Interviewer: How does a small helical binder cover an oily surface bordered by charged side chains and exposed backbone? That is the problem at this site on a DUF4143 domain-containing protein from Thermofilum pendens.

The target is: MVVSHRFGVLTESAFREAMKYVVEEVLGAGAVRRVTMYDEEGLVYGHKSEVEVDLVVRDREHILVEVKSRVSRGDVAELYRVGLLYEKLYGVKPRLVLVGGFIDTDAWETAGALGVALKPALKE

The starting binder is: QVDLNLLAAAIIALDMRAEWEREDGNYEFADELEDLKERLQDVWENEDYEEVDDILDEAREVVRRYQ

A model of the two together, with the target as the first chain:
């Protein structure tokens, strides 16, 4: 797993804190928050659950961000469903961004079909 | 020890801000932000992690110049 060694310890909570710092303090470009949603109808995982995602707010744009060391097609579909839940609860269609150190080839196809932006942290 | 969360966050945030500025027609600003993003990607690839803070300081300066 050559790619996994380059990521070290990439965790959702540490990434959120870093993103908040960079977006708010370095760039002055918006606000970063963690959003917790109750998925009563099971839209994301097929059963009732709490779903958490990072939100970047710029002007009136809502951007949902997820971070994975490796991004699969399934991860793309999951974020898409999180976006559907968000829109149902908040009435705003969010932009969807999935960050990864390594992105599976078939994840690019699904992201294009579902409108999920994939952002590799490493050059391609 | 390297903070890969900071590095990843910086790369993504610069990419997003550059996109927004380009959509607004601020092409020179967007180009500078993209250059900073690419330098952070080089830092990751080359494992030159000590440069991260300096590049973020440059990012603050670039933002200030276009305020």
């Amino acid at each position: 797993m050559v790619v996994s060694h380059r990521f070290g310890v990439l965790t959702e909570s540490a990434f959120r804190e870093a993103m908040k710092y960079v977006v708010e303090e370095v760039l002055g470009a918006g606000a970063v928050r963690r959003v917790t949603m109750y998925d009563e109808e099971g839209l994301v995982y097929g059963h009732k659950s709490e779903v958490e995602v990072d939100l970047v707010v710029r002007d009136r744009e809502h951007i949902l961000v997820e971070v994975k060391s490796r991004v699969s097609r399934g991860d793309v579909a999951e974020l898409y469903r999180v976006g559907l839940l968000y829109e149902k609860l908040y009435g705003v269609k969010p932009r969807l961004v999935l960050v990864g150190g390594f992105i599976d080839t078939d994840a690019w196809e699904t992201a294009g079909a579902l409108g999920v932006a994939l952002k590799p942290a490493l050059k391609e | 020890q390297v903070d890969l969360n900071l590095l990843a966050a910086a790369i993504i945030a610069l990419d997003m801000r550059a996109e927004w500025e380009r959509e607004d027609g601020n092409y020179e600003f967007a180009d500078e932000l993209e250059d900073l993003k690419e330098r952070l990607q080089d830092v990751w690839e080359n494992e030159d992690y000590e440069e991260v803070d300096d590049i973020l300081d440059e990012a603050r300066e670039v933002v200030r110049r276009y305020q």

Designer: Its first helix lies across target Phe15, Ala18 and Met19, with the other two touching the edges. All structures and binding effects here come from computation rather than experiment. Each step changes the parent sequence, the best binder so far.

Interviewer: What about asparagine 5 to serine, aspartate 15 to alanine and glutamate 19 to isoleucine?

Designer: Predicted affinity decreases sharply, and no reliable pose emerges. In the parent, Asn5 hydrogen-bonds to the backbone of target Val9 and Thr11, and Asp15 pairs with target Lys119. Serine may fall short, and alanine has no charge.

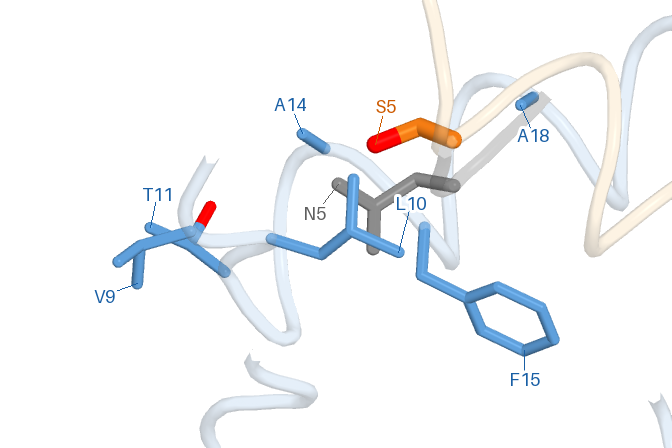
Asparagine 5 to serine near target Val9 and Thr11, with old side chain gray, new orange and target blue. Here and below, any dashes link polar atoms that lie close in one sampled model; the discussion ignores those that don't recur across predictions.

Interviewer: Leucine 4 to arginine, asparagine 5 to glutamate and aspartate 42 to glutamate?

Designer: These are predicted to be severely damaging, leaving the pose uncertain. Arginine puts charge where Leu4 meets target Phe7, and glutamate lacks Asn5's side-chain hydrogen-bond donor. Either could matter.

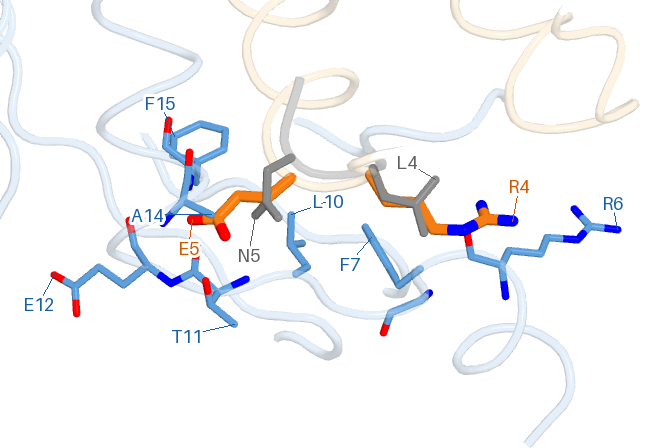
Leucine 4 to arginine and asparagine 5 to glutamate, overlaid on the parent pose near target Phe7 and Thr11.

Interviewer: Tryptophan 20 to lysine with alanine 59 to valine?

Designer: Predicted affinity decreases, and the pose changes. Trp20 rests against target Arg58 and Ile63, whereas lysine only grazes Arg58. Binder Val59 meets target Glu25, apparently without compensating.

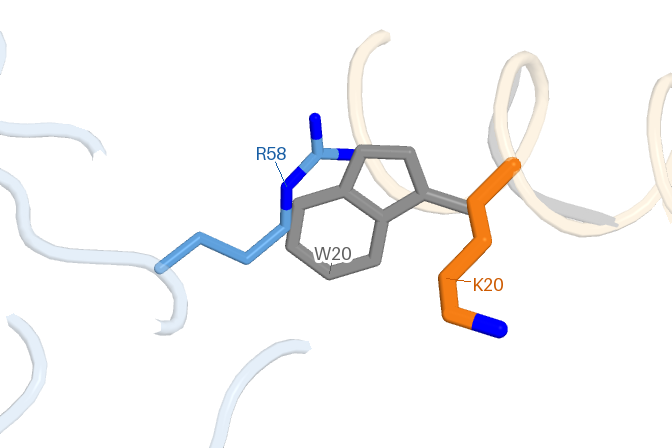
Tryptophan 20 to lysine near target Arg58, with the old binder overlaid on the new pose.

Interviewer: Alanine 13 to methionine and aspartate 24 to arginine?

Designer: Predicted affinity increases, making this the parent sequence. Ala13 touches only target Val22, while flexible methionine also reaches Met19 and Val23. Binder position 24 swaps salt-bridge partners, from target Arg58 to Asp59. Both may help, although some packing is lost elsewhere.

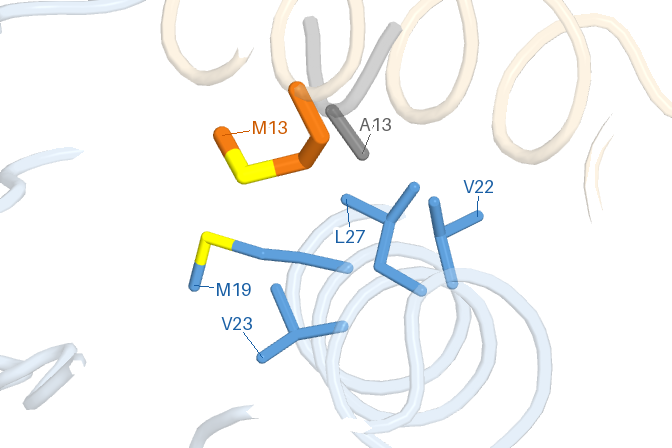
Alanine 13 to methionine beside target Met19, Val22 and Val23.

Interviewer: Leucine 14 to isoleucine with tryptophan 20 to lysine?

Designer: The pair is predicted to be advantageous and is carried forward. Either residue 14 barely reaches target Leu27, and Lys20 gives up tryptophan's hydrogen bond to target Glu61. However, binder Met13 gains target Val56, and Met16 gains target Arg95. The helix may settle differently, so lysine's effect seems to depend on context.

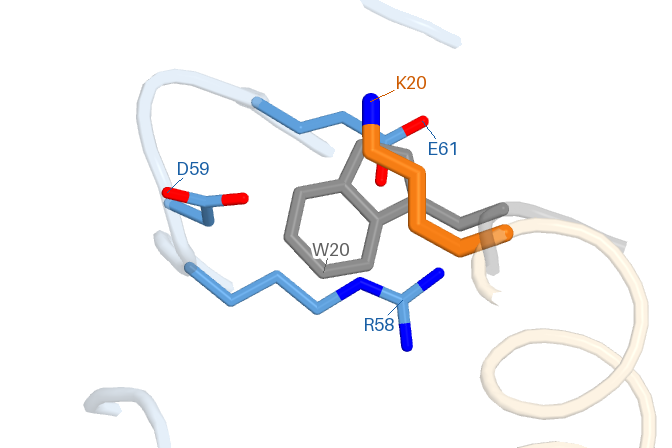
Tryptophan 20 to lysine near target Arg58, Asp59 and Glu61.

Interviewer: Glutamate 38 to arginine and alanine 59 to valine?

Designer: They are predicted to be tolerated, without gain, so the parent stays. Position 38 has no lasting target contact. Val59 packs against target Val26, but binder Met13 loses target Val56.

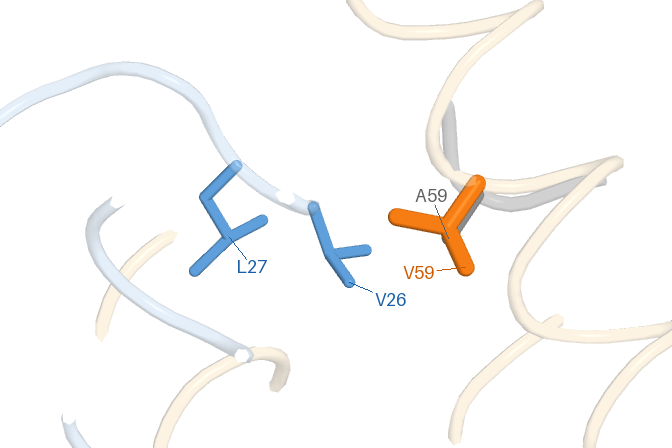
Alanine 59 to valine beside target Val26 and Leu27.

Interviewer: Methionine 16 to alanine and arginine 17 to histidine?

Designer: Predicted affinity decreases greatly. Alanine keeps a backbone hydrogen bond to target Arg58 but loses methionine's packing on Ile63, Arg95 and Val97. His17 bonds to target Arg58 instead of Leu27's backbone. The lost nonpolar coverage is a plausible cause.

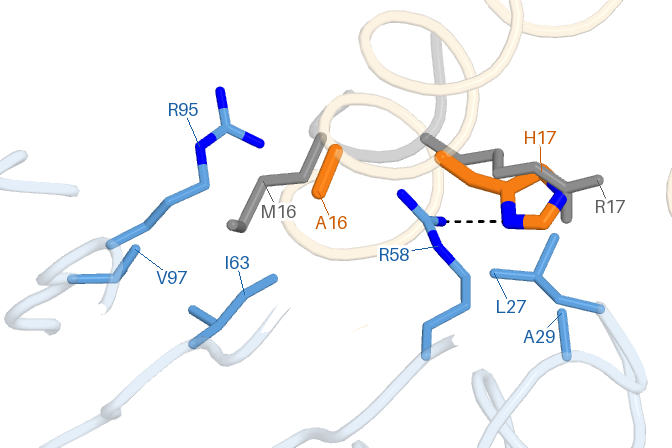
Methionine 16 to alanine and arginine 17 to histidine near target Leu27, Arg58 and Ile63.

Interviewer: Valine 2 to phenylalanine, glutamate 51 to leucine and alanine 59 to valine?

Designer: Predicted affinity holds about level, and none is kept. Phe2 only brushes target Phe7, position 51 stays clear of the target, and Val59 again meets target Val26 without evident benefit.

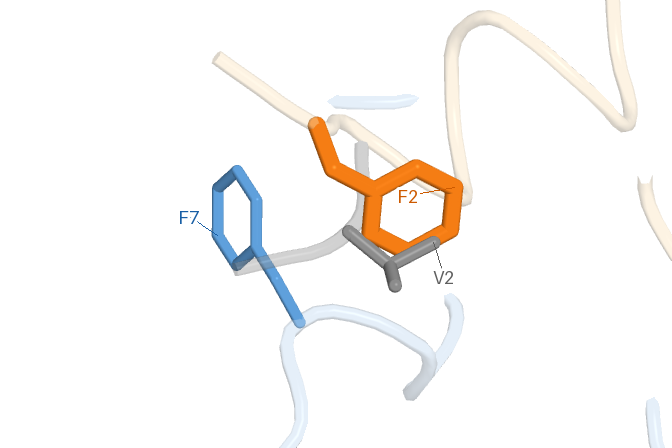
Valine 2 to phenylalanine near target Phe7, with the old binder overlaid on the new pose.

Interviewer: Glutamine 1 to arginine and leucine 56 to alanine?

Designer: The prediction is heavy damage, with no dependable pose. Both original residues scarcely touch the target, so contacts explain little. Arg1 might repel target Arg6, or Leu56 might support the binder's fold.

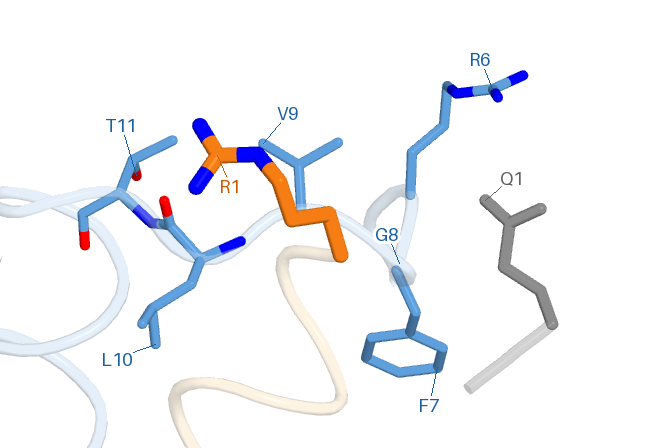
Glutamine 1 to arginine, overlaid on the parent pose near target Arg6.

Interviewer: Glutamine 1 to alanine, glutamate 19 to leucine and lysine 20 to alanine?

Designer: All three together are predicted to be tolerated, and the parent stands. Leu19 forfeits the salt bridge to target Arg95, suggesting it is dispensable. Positions 1 and 20 have little contact to lose.

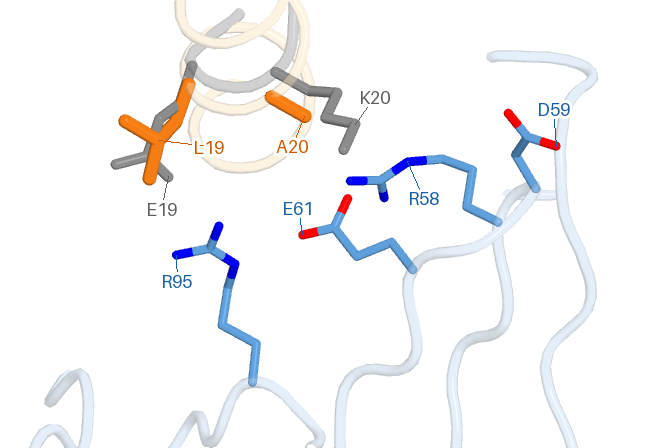
Glutamate 19 to leucine and lysine 20 to alanine near target Glu61 and Arg95.

Interviewer: Glutamate 38 to arginine, tryptophan 44 to histidine and glutamate 51 to leucine?

Designer: Predicted affinity increases, and all three enter the parent sequence. Positions 38 and 51 remain off the interface. His44 keeps tryptophan's contact with target Leu122, loses Ala121 and hydrogen-bonds to Lys123's backbone. Binder Leu4, Leu7 and Ala8 now also reach target Leu122. The smaller ring may make room, though no variant isolates it.

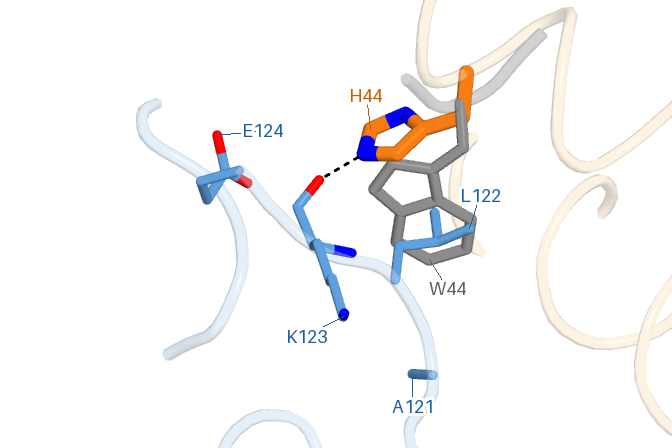
Tryptophan 44 to histidine beside target Leu122 and Lys123.

Interviewer: Leucine 4 to alanine and valine 63 to isoleucine?

Designer: Predicted affinity is essentially unchanged, so neither is adopted. Ala4 touches target Phe7 instead of Gly8 and Leu122, while Ile63 preserves valine's packing on target Leu27.

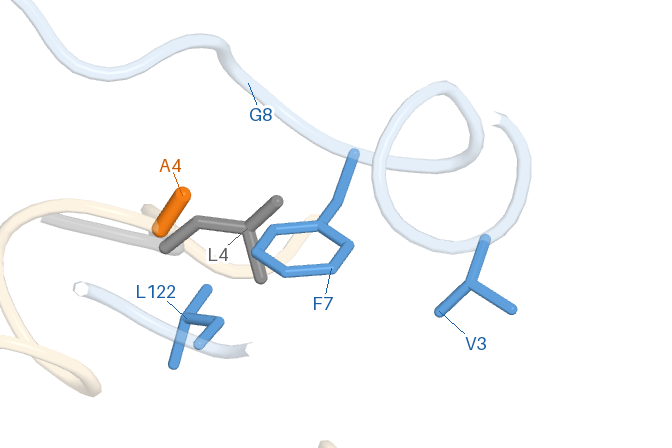
Leucine 4 to alanine near target Phe7, Gly8 and Leu122.

Interviewer: Leucine 4 to phenylalanine and glutamate 19 to methionine?

Designer: These are predicted to be tolerated, again leaving the parent in place. Phe4 lies against target Phe7 and Gly8, so this position seems flexible about size. Met19 drops the bridge to target Arg95 at no apparent cost.

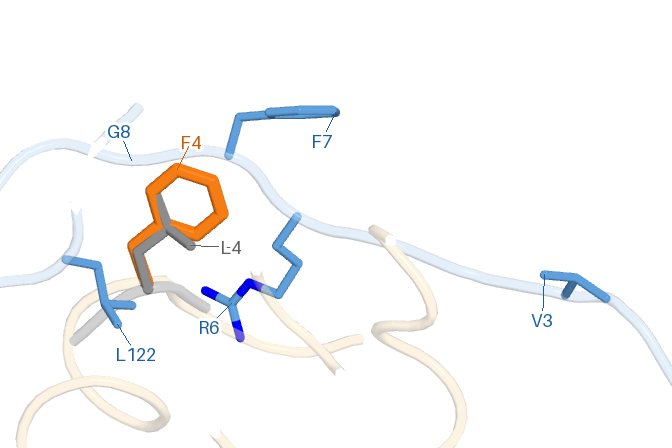
Leucine 4 to phenylalanine beside target Phe7 and Gly8.

Interviewer: Leucine 4 to phenylalanine, methionine 16 to glutamine and histidine 44 to tyrosine?

Designer: Predicted affinity decreases steeply, with no trustworthy pose. Since Phe4 is tolerated in the previous step, suspicion falls on the others. Glutamine brings polarity toward target Ile63 and Val97, and tyrosine may not reproduce histidine's backbone bond.

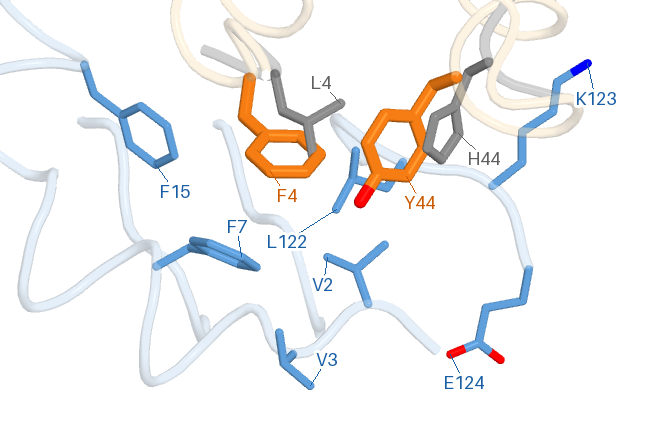
Leucine 4 to phenylalanine and histidine 44 to tyrosine near target Phe7, Leu122 and Lys123.

Interviewer: Alanine 10 to lysine, arginine 24 to phenylalanine and leucine 56 to alanine?

Designer: This set is predicted to be very damaging, and the pose is unresolved. Phenylalanine cannot form Arg24's salt bridge to target Asp59, alanine shortens the side chain touching target Val26, and lysine adds charge near target Val22. Their effects cannot be separated.

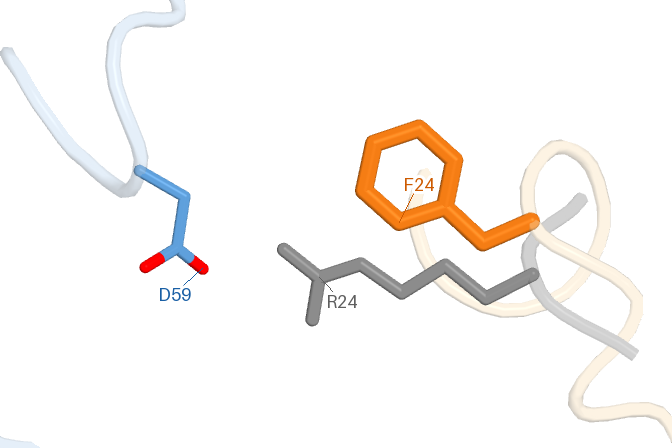
Arginine 24 to phenylalanine beside target Asp59.

Interviewer: Asparagine 5 to arginine and arginine 60 to leucine?

Designer: A large decrease in affinity is predicted, without a settled pose. Arginine may be too long for Asn5's place against the target backbone, and leucine cannot make Arg60's hydrogen bond to target Tyr21.

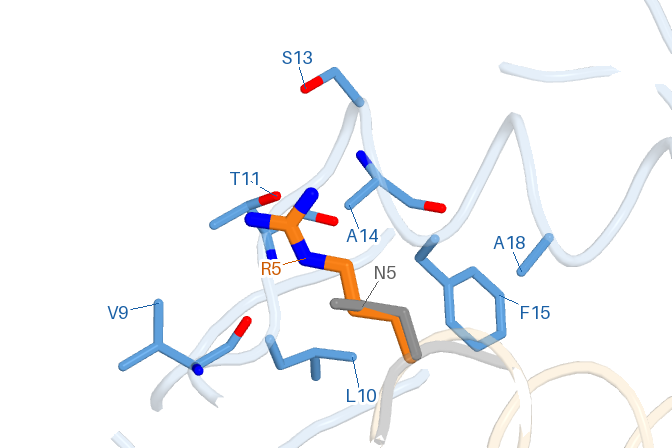
Asparagine 5 to arginine, overlaid on the parent pose near target Val9 and Thr11.

Interviewer: Isoleucine 12 to serine and arginine 17 to lysine?

Designer: Predicted affinity decreases markedly, and the pose shifts. Ile12 packs against target Phe15, Val99 and Lys119, which small, polar serine largely abandons. Lys17 loses the bond to target Leu27's backbone and sits near the like-charged Arg58. Binder Met16 and His44 also lose hydrogen bonds.

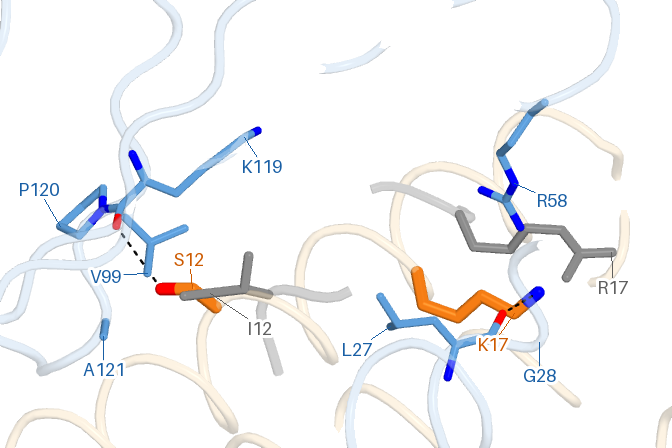
Isoleucine 12 to serine and arginine 17 to lysine near target Leu27, Arg58 and Val99.

Interviewer: Arginine 17 to tyrosine, glutamate 19 to arginine and arginine 60 to methionine?

Designer: Together they are predicted to be strongly damaging, with no credible pose. The arginines that bond to target Leu27 and Tyr21 are gone, and Arg19 could repel target Arg95.

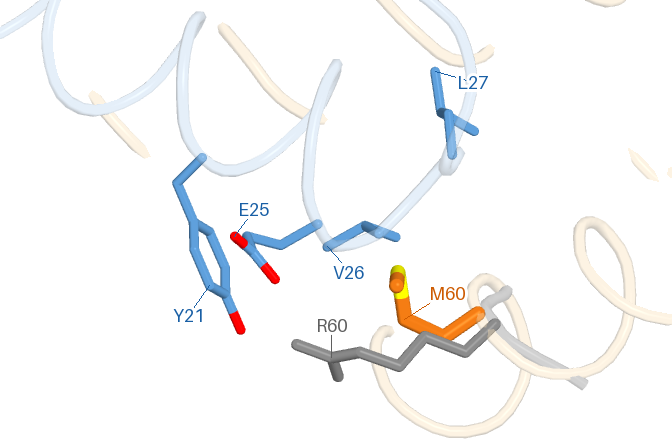
Arginine 60 to methionine, overlaid on the parent pose near target Tyr21 and Val26.

Interviewer: Leucine 6 to asparagine and alanine 9 to leucine?

Designer: Predicted affinity decreases drastically, and the pose is indeterminate. Asparagine replaces oily packing on target Ala18 and Tyr21 with a polar group. Ala9 nestles against target Phe15, Ala18 and Met19, where leucine probably lacks room.

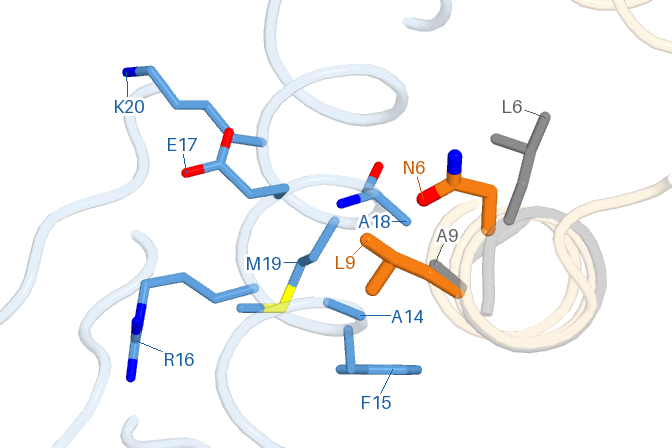
Leucine 6 to asparagine and alanine 9 to leucine, overlaid on the parent pose near target Phe15, Ala18 and Met19.

Interviewer: Which design is best overall?

Designer: The one carrying Met13, Ile14, Lys20, Arg24, Arg38, His44 and Leu51, with far higher predicted affinity than the start.

Its sequence is: QVDLNLLAAAIIMIDMRAEKERERGNYEFADELEDLKRRLQDVHENEDYELVDDILDEAREVVRRYQ

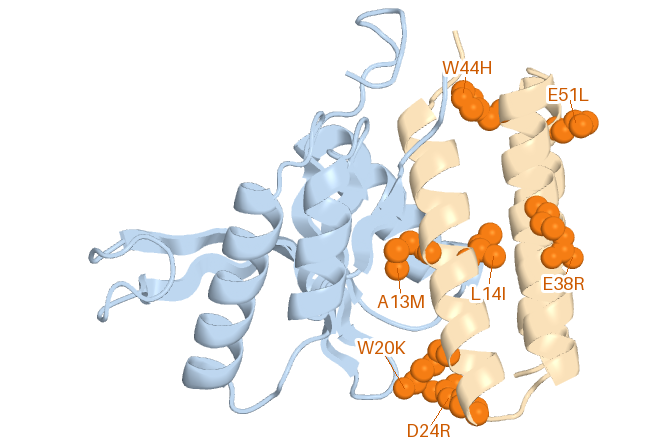
The final complex, with target pale blue, binder pale orange and changed side chains as orange spheres.

Interviewer: What does this target want from a binder?

Designer: The predictions favor a nonpolar face on the binder's first helix: small Ala9 against the target helix, with larger Leu6, Ile12, Met13 and Met16 around it. Leu56 and Val63 cover target Val26 and Leu27.

At the edges, they favor binder Asn5, Arg17 and His44 hydrogen-bonding to target backbone, Arg60 to target Tyr21, and Asp15 and Arg24 pairing with target Lys119 and Asp59. Binder positions 4, 19 and 20 allow more variety.

Because the changes come in groups, individual roles remain inferences. The predictions argue against shrinking the large nonpolar residues or making them polar, enlarging Ala9, and replacing Asn5, Arg17 or Arg60.